# Refining a nanobody against MotB

The target is MotB from Bacteroidota, a bacterial flagellar motor protein; the sequence here may cover just one domain. The site is a helix and its neighboring loops, where hydrophobic side chains lie among charged ones.

Target sequence: MQDTKLLFFFFLTGSMFTLQAQKMNAPSSQADKPIDIIKVYEMVVAEGYESSQIFETLATENFYLSNFEEAKKWFEKLFALNPNPEPLAYYRYAKSLEALKDLEKANQYLALYNSKLNK

Starting nanobody: QVQLVETGGGLVQPGGSLRLSCTASGFTFSKSIMTWYRQAPGKQRELVAVISSKGDKKNYTDSVRGRFTISRDNTKNMVYLQMNSLKPEDTAVYYCNVLFGNSWGQGTQVTVSS

Folding the sequences together gives this model.
């Protein structure tokens, strides 16, 4: 089975949106955005498609939108599927937990993130 | 082999309407998320509408929300795009596809011009 489904997620959003990952935290002058990538990826998951790339995209997009409960949910699904994701996933998860006042777990994941940087 | 045939394009004045049709074969249509894309000259192809396999969930880009309606007929393996209140910026070649599909039809030209 080809992984073509995963490669096209970047194509769905016009690559700028997914690859740049919220280049502008609050694009106040954007009158016309591409299709809502979060809604499309949620539809993909609801149809039974699961991958670390899908969960990482959902987690990261929600994180940059400050949707921290949703970001937490998708990071937890990411870690359940791929226990060794890119180190920045641990950082964003920790900051999501921090925003949600789960400080003990946030500190644990910040320590994990820092350990990945030191190798 | 995936085959996609788009029809229904044409030349229309601003404010007009067109209904695009897409006939699909070579995959299990009723289990597939279907999409409409468009590509304006000099631009990348962009996803403008998506519909779930059962047709019960739909999403659109903001520029077409409220003006375009995606629909499907799983008994005929067809997906449609009803385009109302057309604007010059809607001018593009329109393509249907299965979500994540690698095969493209020839598309159908929509030209909105005063």
């Amino acid at each position: 089975m080809q992984d073509t489904k995963l490669l096209f997620f970047f194509f769905l959003t016009g690559s700028m949106f997914t690859l740049q990952a919220q280049k502008m935290n609050a694009p106040s002058s954007q009158a016309d955005k591409p299709i809502d990538i979060i809604k499309v990826y949620e539809m993909v998951v609801a149809e039974g498609y699961e991958s670390s790339q899908i969960f990482e995209t959902l987690a990261t997009e929600n994180f940059y939108l400050s949707n921290f409960e949703e970001a937490k949910k998708w990071f937890e699904k990411l870690f359940a599927l791929n226990p060794n994701p890119e180190p920045l996933a641990y950082y964003r998860y920790a900051k999501s937990l921090e925003a949600l006042k789960d400080l003990e777990k946030a500190n644990q994941y910040l320590a994990l993130y820092n350990s990945k940087l030191n190798k | 082999q995936v085959q996609l045939v788009e029809t229904g394009g044409g030349l229309v004045q601003p404010g007009g309407s067109l209904r695009l049709s897409c006939t699909a074969s070579g995959f299990t249509f009723s289990k597939s998320i279907m999409t409409w894309y468009r590509q304006a000259p000099g631009k990348q192809r962009e996803l403008v509408a998506v519909i779930s396999s059962k047709g019960d969930k739909k999403n659109y880009t903001d520029s077409v929300r409220g003006r375009f309606t995606i629909s499907r007929d799983n008994t005929k393996n067809m997906v449609y795009l009803q385009m109302n209140s057309l604007k010059p910026e809607d001018t593009a070649v329109y393509y249907c596809n299965v979500l994540f599909g690698n095969s493209w039809g020839q598309g159908t030209q929509v030209t909105v011009s005063s």

Initially, the binder's I33, V50, S52 and L99 cover target V40, M43 and V44, its framework meets target I35, and its S53 hydrogen-bonds to target E47. Numbering runs sequentially along each chain, not by an antibody scheme. All structures here are models, so read every effect on binding as predicted rather than measured.

The baseline is the best design so far.

## Trial 1

What happens when the binder takes I33V in CDR1 with F100L and N102D in CDR3?

The combination is computed to be unfavorable. Previously, I33 rests against target M43, V44 and E47, F100 grazes target V44, and N102 has no consistent partner. The variant cannot be placed reliably, and no single replacement can be blamed.

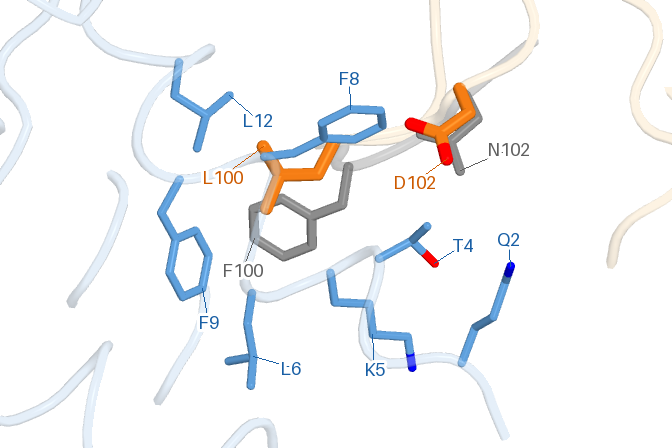
F100L and N102D are overlaid on the earlier pose near target L6, F8 and F9, with old side chains gray, new ones orange and target residues blue. In every panel, a dashed line is a polar contact in that particular model; only those that persist from model to model count as bonds in the text.

## Trial 2

How does S52T in CDR2 fare?

It comes out behind in the prediction. Serine lies against target M43, while the threonine variant finds no dependable pose. There may be little room here for anything larger than serine.

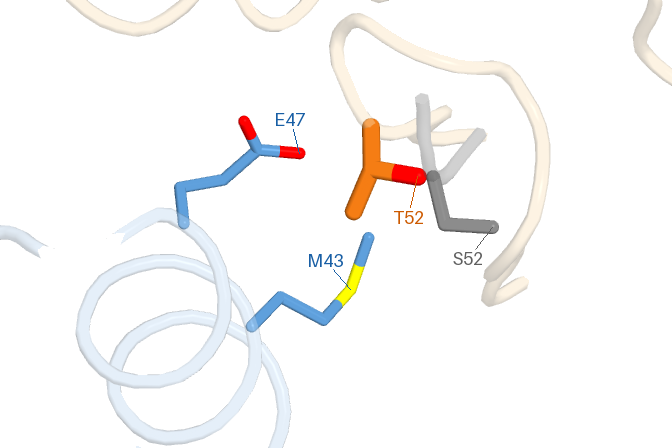
S52T is shown beside target M43 and E47.

## Trial 3

What does L99F do in CDR3?

The prediction is essentially unchanged, so leucine stays. Leucine touches target V40, and phenylalanine also reaches Y41 and V44. The binder shifts, bringing its V50 onto target V40 and its F100 onto target I54. Broader contact alone evidently does not guarantee a better design.

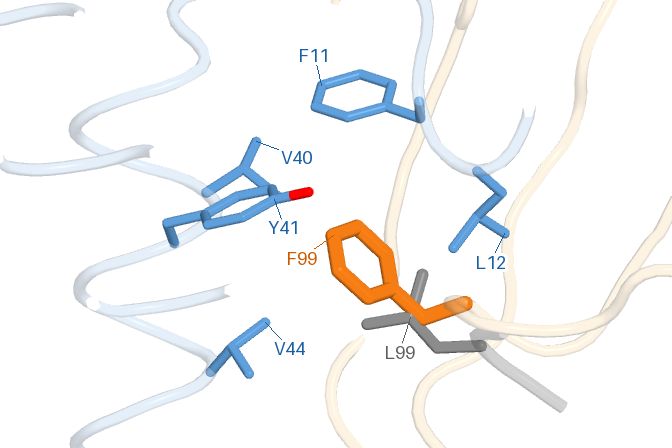
L99F appears with target V40, Y41 and V44.

## Trial 4

What is the effect of F100L alone?

This CDR3 replacement is computed to be unfavorable. Although phenylalanine only brushes target V44, the leucine variant has no clear placement. The ring seems to matter in a way that its slight contact does not explain.

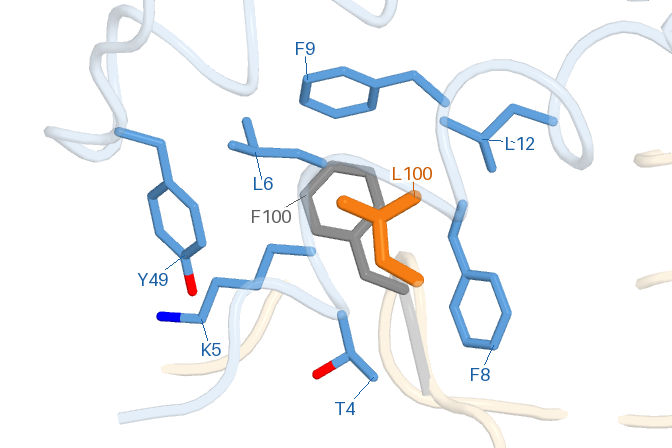
F100L is overlaid on the earlier pose, with target residues including F8, F9 and Y49.

## Trial 5

How does the prediction respond to S53E in CDR2?

The variant comes out behind. Serine hydrogen-bonds to target E47 through both backbone and side chain; with glutamate, no reliable pose emerges. A likely reason is that glutamate removes a hydrogen-bond donor and sets one negative charge beside another.

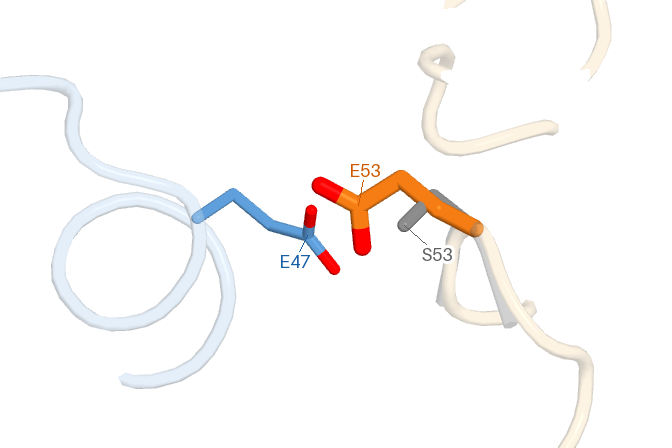
S53E is superimposed on the earlier pose beside target E47.

## Trial 6

What follows from N59F in CDR2?

It is computed to be favorable and enters the baseline. Asparagine contacts only target K39, whereas phenylalanine spans I35, K39, V40 and M43. The ring plausibly buries this hydrophobic patch, including the lysine's hydrocarbon stem. As the pose adjusts, binder K57 takes over from V50 against target M43, and binder T61 leaves target I35.

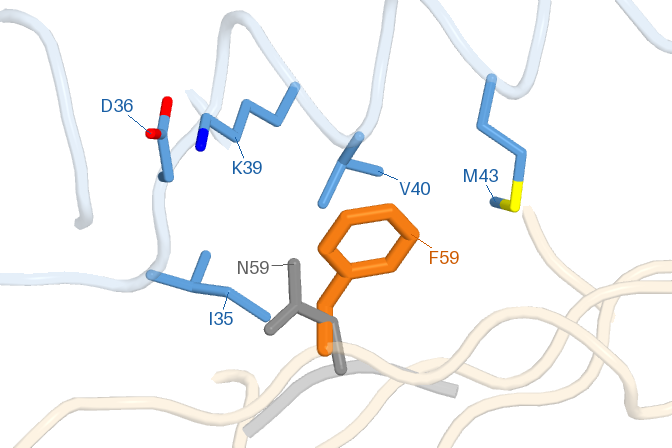
N59F is shown among target I35, K39, V40 and M43.

## Trial 7

Where does F100Y leave the design?

Behind the baseline, in the prediction. Binder F100 now sits against target V44 and I54, and the tyrosine variant cannot be positioned with confidence. Its added hydroxyl may be costly in these nonpolar surroundings. Together with the leucine result, this suggests a preference for an unmodified phenyl ring.

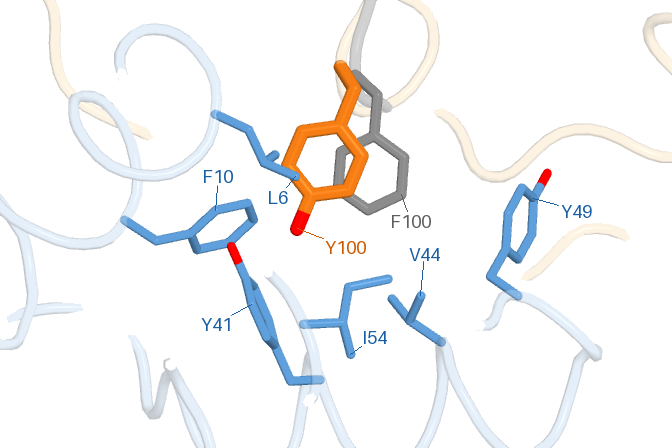
F100Y is overlaid on the earlier pose near target Y41, V44, Y49 and I54.

## Trial 8

What does S52H do in CDR2?

It is computed to be strongly unfavorable. Serine now only skims target M43 and E47, yet histidine leaves the pose unresolved. As with threonine, extra bulk is a plausible cause.

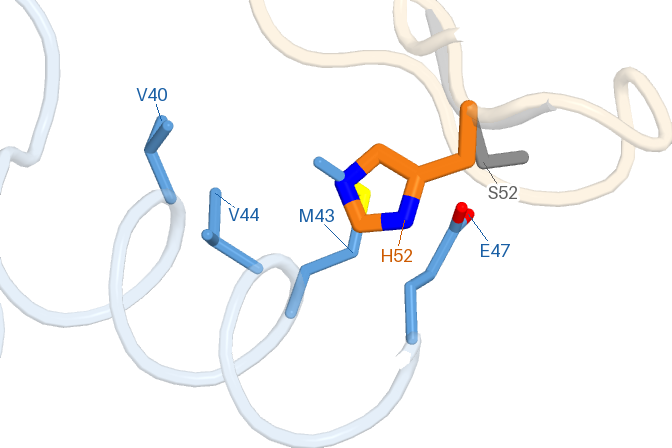
S52H is laid onto the earlier pose beside target M43, V44 and E47.

## Trial 9

How does L99M in CDR3 compare with the baseline?

It comes out far ahead in the prediction and is carried forward with N59F. Leucine hardly reaches target V44, while methionine settles against it. An unbranched, flexible chain may fit better than leucine or phenylalanine, although phenylalanine was tried on an earlier baseline. So modest a contact change only partly explains the gain.

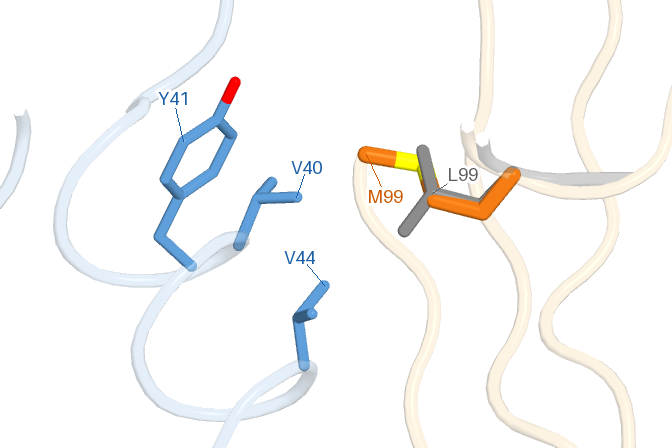
L99M appears near target V40, Y41 and V44, with the old binder laid onto the new pose.

## Trial 10

What happens with F59W in CDR2?

The design falls far behind in the prediction. Tryptophan keeps target V40 and picks up D36, but gives up I35, K39 and M43. The binder moves: its I33 and S52 lose target M43, its V50 gains it, and its D56 nears the similarly charged target E47. The double ring is probably too large for phenylalanine's niche.

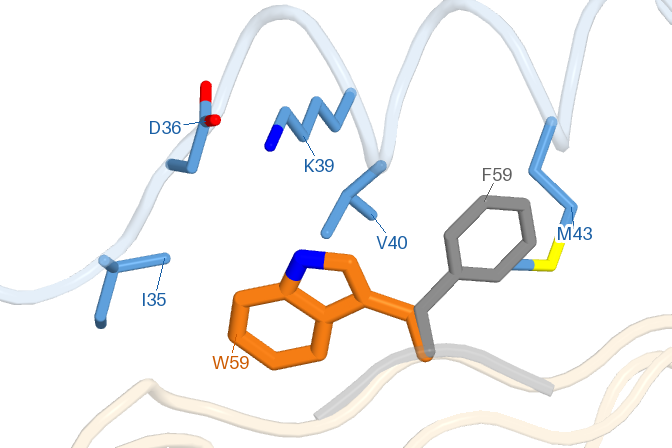
F59W is shown with target I35, D36, K39, V40 and M43, with the old binder overlaid on the new pose.

## Trial 11

What is the effect of S53K in CDR2?

It comes out about level in the prediction, so serine stays. The binder's backbone still hydrogen-bonds to target E47. Lysine trades serine's side-chain bond for one to that residue's backbone, and lies along target E47 and Y49. In the shifted pose, binder I33 gains a backbone hydrogen bond to target Y49, but binder D56 approaches target E47, and their repulsion may offset the gains.

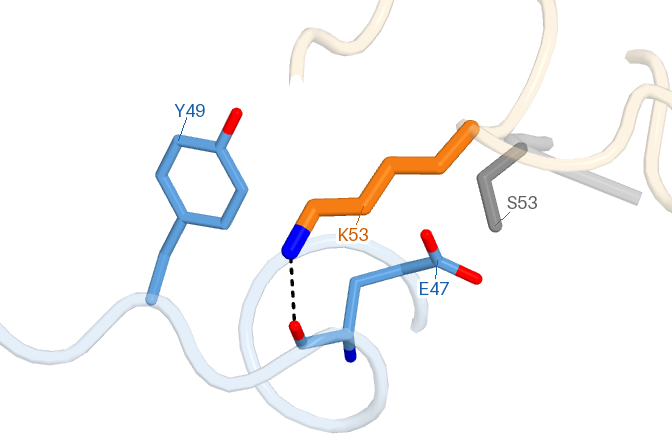
S53K appears beside target E47 and Y49.

## Trial 12

How do S52P and K57R in CDR2 fare with F100M in CDR3?

Together they are computed to be strongly unfavorable, and no trustworthy pose results. In the baseline, S52 contacts target M43, K57 grazes it, and F100 nestles among target Y41, V44, Y49 and I54. Earlier trials cast suspicion on positions 52 and 100, but this one cannot separate the effects.

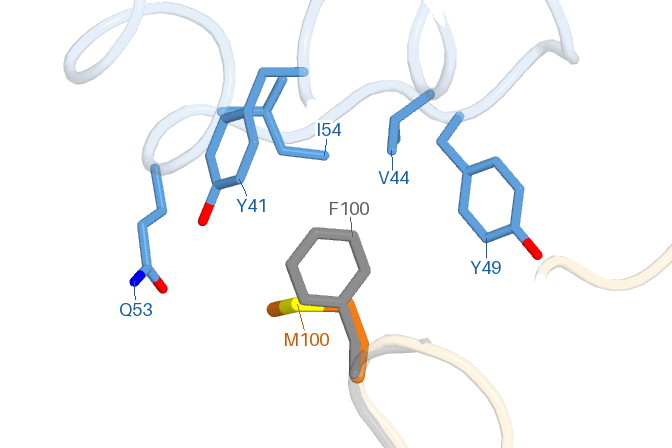
F100M is overlaid on the earlier pose among target Y41, V44, Y49 and I54.

## Trial 13

What comes of I33F, F59I and F100L, one in each CDR?

The trio comes out far behind in the prediction. F33 loses target Y49, I59 keeps phenylalanine's partners, and L100 loses target V44 and Y49 while gaining Q53. The pose shifts, adding contact between binder M99 and target V40 but separating binder S52 from target M43 and breaking binder S53's backbone bond to target E47. All three replacements are hydrophobic, suggesting that shape matters too.

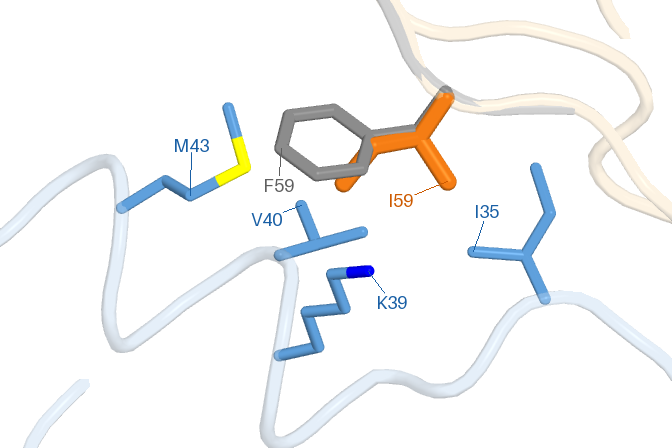
F59I is shown near target I35, K39, V40 and M43, with the old binder laid onto the new pose.

## Trial 14

What about K31R in CDR1 with S53R and F59T in CDR2?

This set is computed to be unfavorable. Position 31 stays peripheral, and R53 engages target E47 and Y49 much as lysine does. T59 retains only target I35 from phenylalanine's patch, and binder I33 loses target M43. The shift also puts like charges together: binder D56 near target E47, and binder R65 near target K39. Lost packing at 59 is a plausible cause, though not an isolated one.

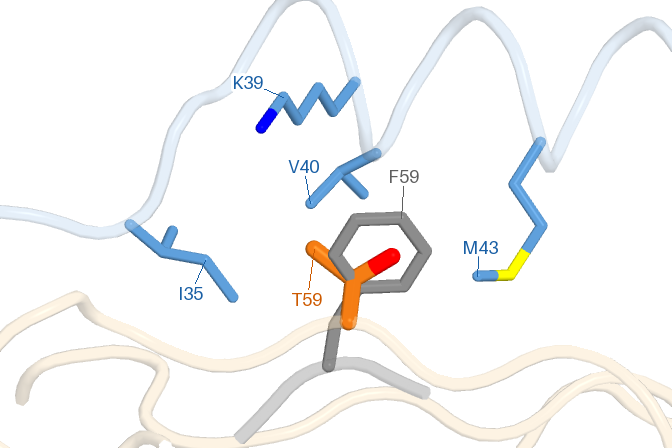
F59T appears with target I35, K39, V40 and M43.

## Trial 15

How does S32R in CDR1 fare with S53K and K58R in CDR2?

The combination comes out ahead in the prediction, and all three join the baseline. Where S32 only brushes target Y49, R32 hydrogen-bonds to it. K53 bonds to and rests against target E47, while position 58 has no stable target contact before or after. As in trial 11, binder I33 gains a backbone bond to target Y49 and binder D56 nears target E47. Since S53K alone is neutral, R32 may supply the advantage, but K58R or a joint effect cannot be excluded.

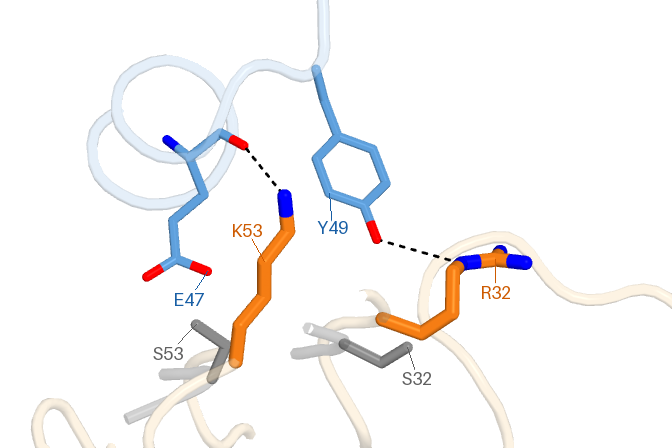
S53K and S32R are shown beside target E47 and Y49.

## Trial 16

What does K53A do in CDR2?

It is computed to be strongly unfavorable, so lysine stays. Alanine keeps the backbone hydrogen bond to target E47 but loses lysine's side-chain bond and packing. The binder repositions, and its I33, V50 and T61 lose their respective links to target Y49 (the hydrogen bond), V40 and I35. New backbone bonds from binder Y60 to target K33 and I35 apparently do not compensate. Position 53 seems to need a side chain that can donate a hydrogen bond.

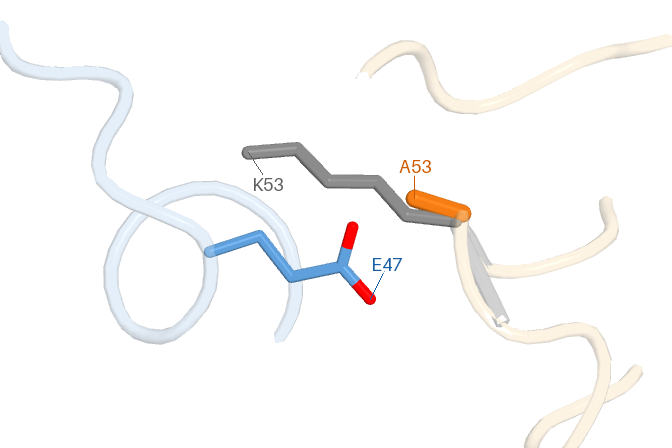
K53A appears beside target E47, with the old binder overlaid on the new pose.

## The resulting design

The best design carries S32R, S53K, K58R, N59F and L99M. It comes out far ahead of the start in the prediction, with moderate confidence in its modeled interface.

Final sequence: QVQLVETGGGLVQPGGSLRLSCTASGFTFSKRIMTWYRQAPGKQRELVAVISKKGDKRFYTDSVRGRFTISRDNTKNMVYLQMNSLKPEDTAVYYCNVMFGNSWGQGTQVTVSS

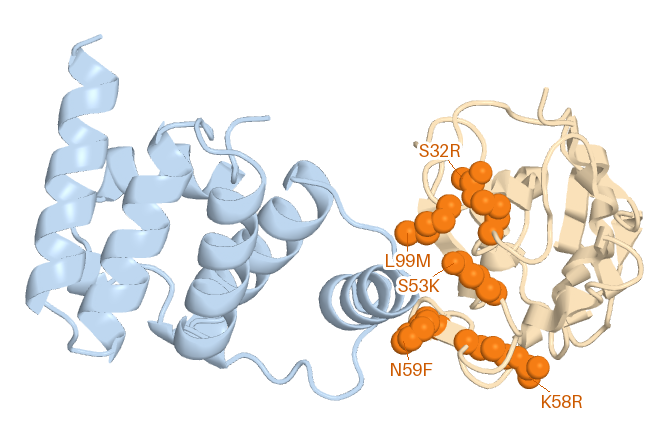
The final complex shows the target in pale blue and the binder in pale orange, with side chains that differ from the start as orange spheres.

## What this target wants

The predictions favor well-fitted hydrophobic side chains on the binder: F59 across target I35, K39, V40 and M43; M99 against target V44; and F100 among target Y41, V44, Y49 and I54. Binder I33 also covers target M43 and V44, though it is never varied alone.

Around target E47 and Y49, they favor hydrogen-bond donors: serine or lysine at binder position 53 and, less certainly, arginine at 32.

They disfavor enlarging binder S52, putting glutamate or alanine at 53, expanding 59 to tryptophan, and exchanging F100 for leucine or tyrosine.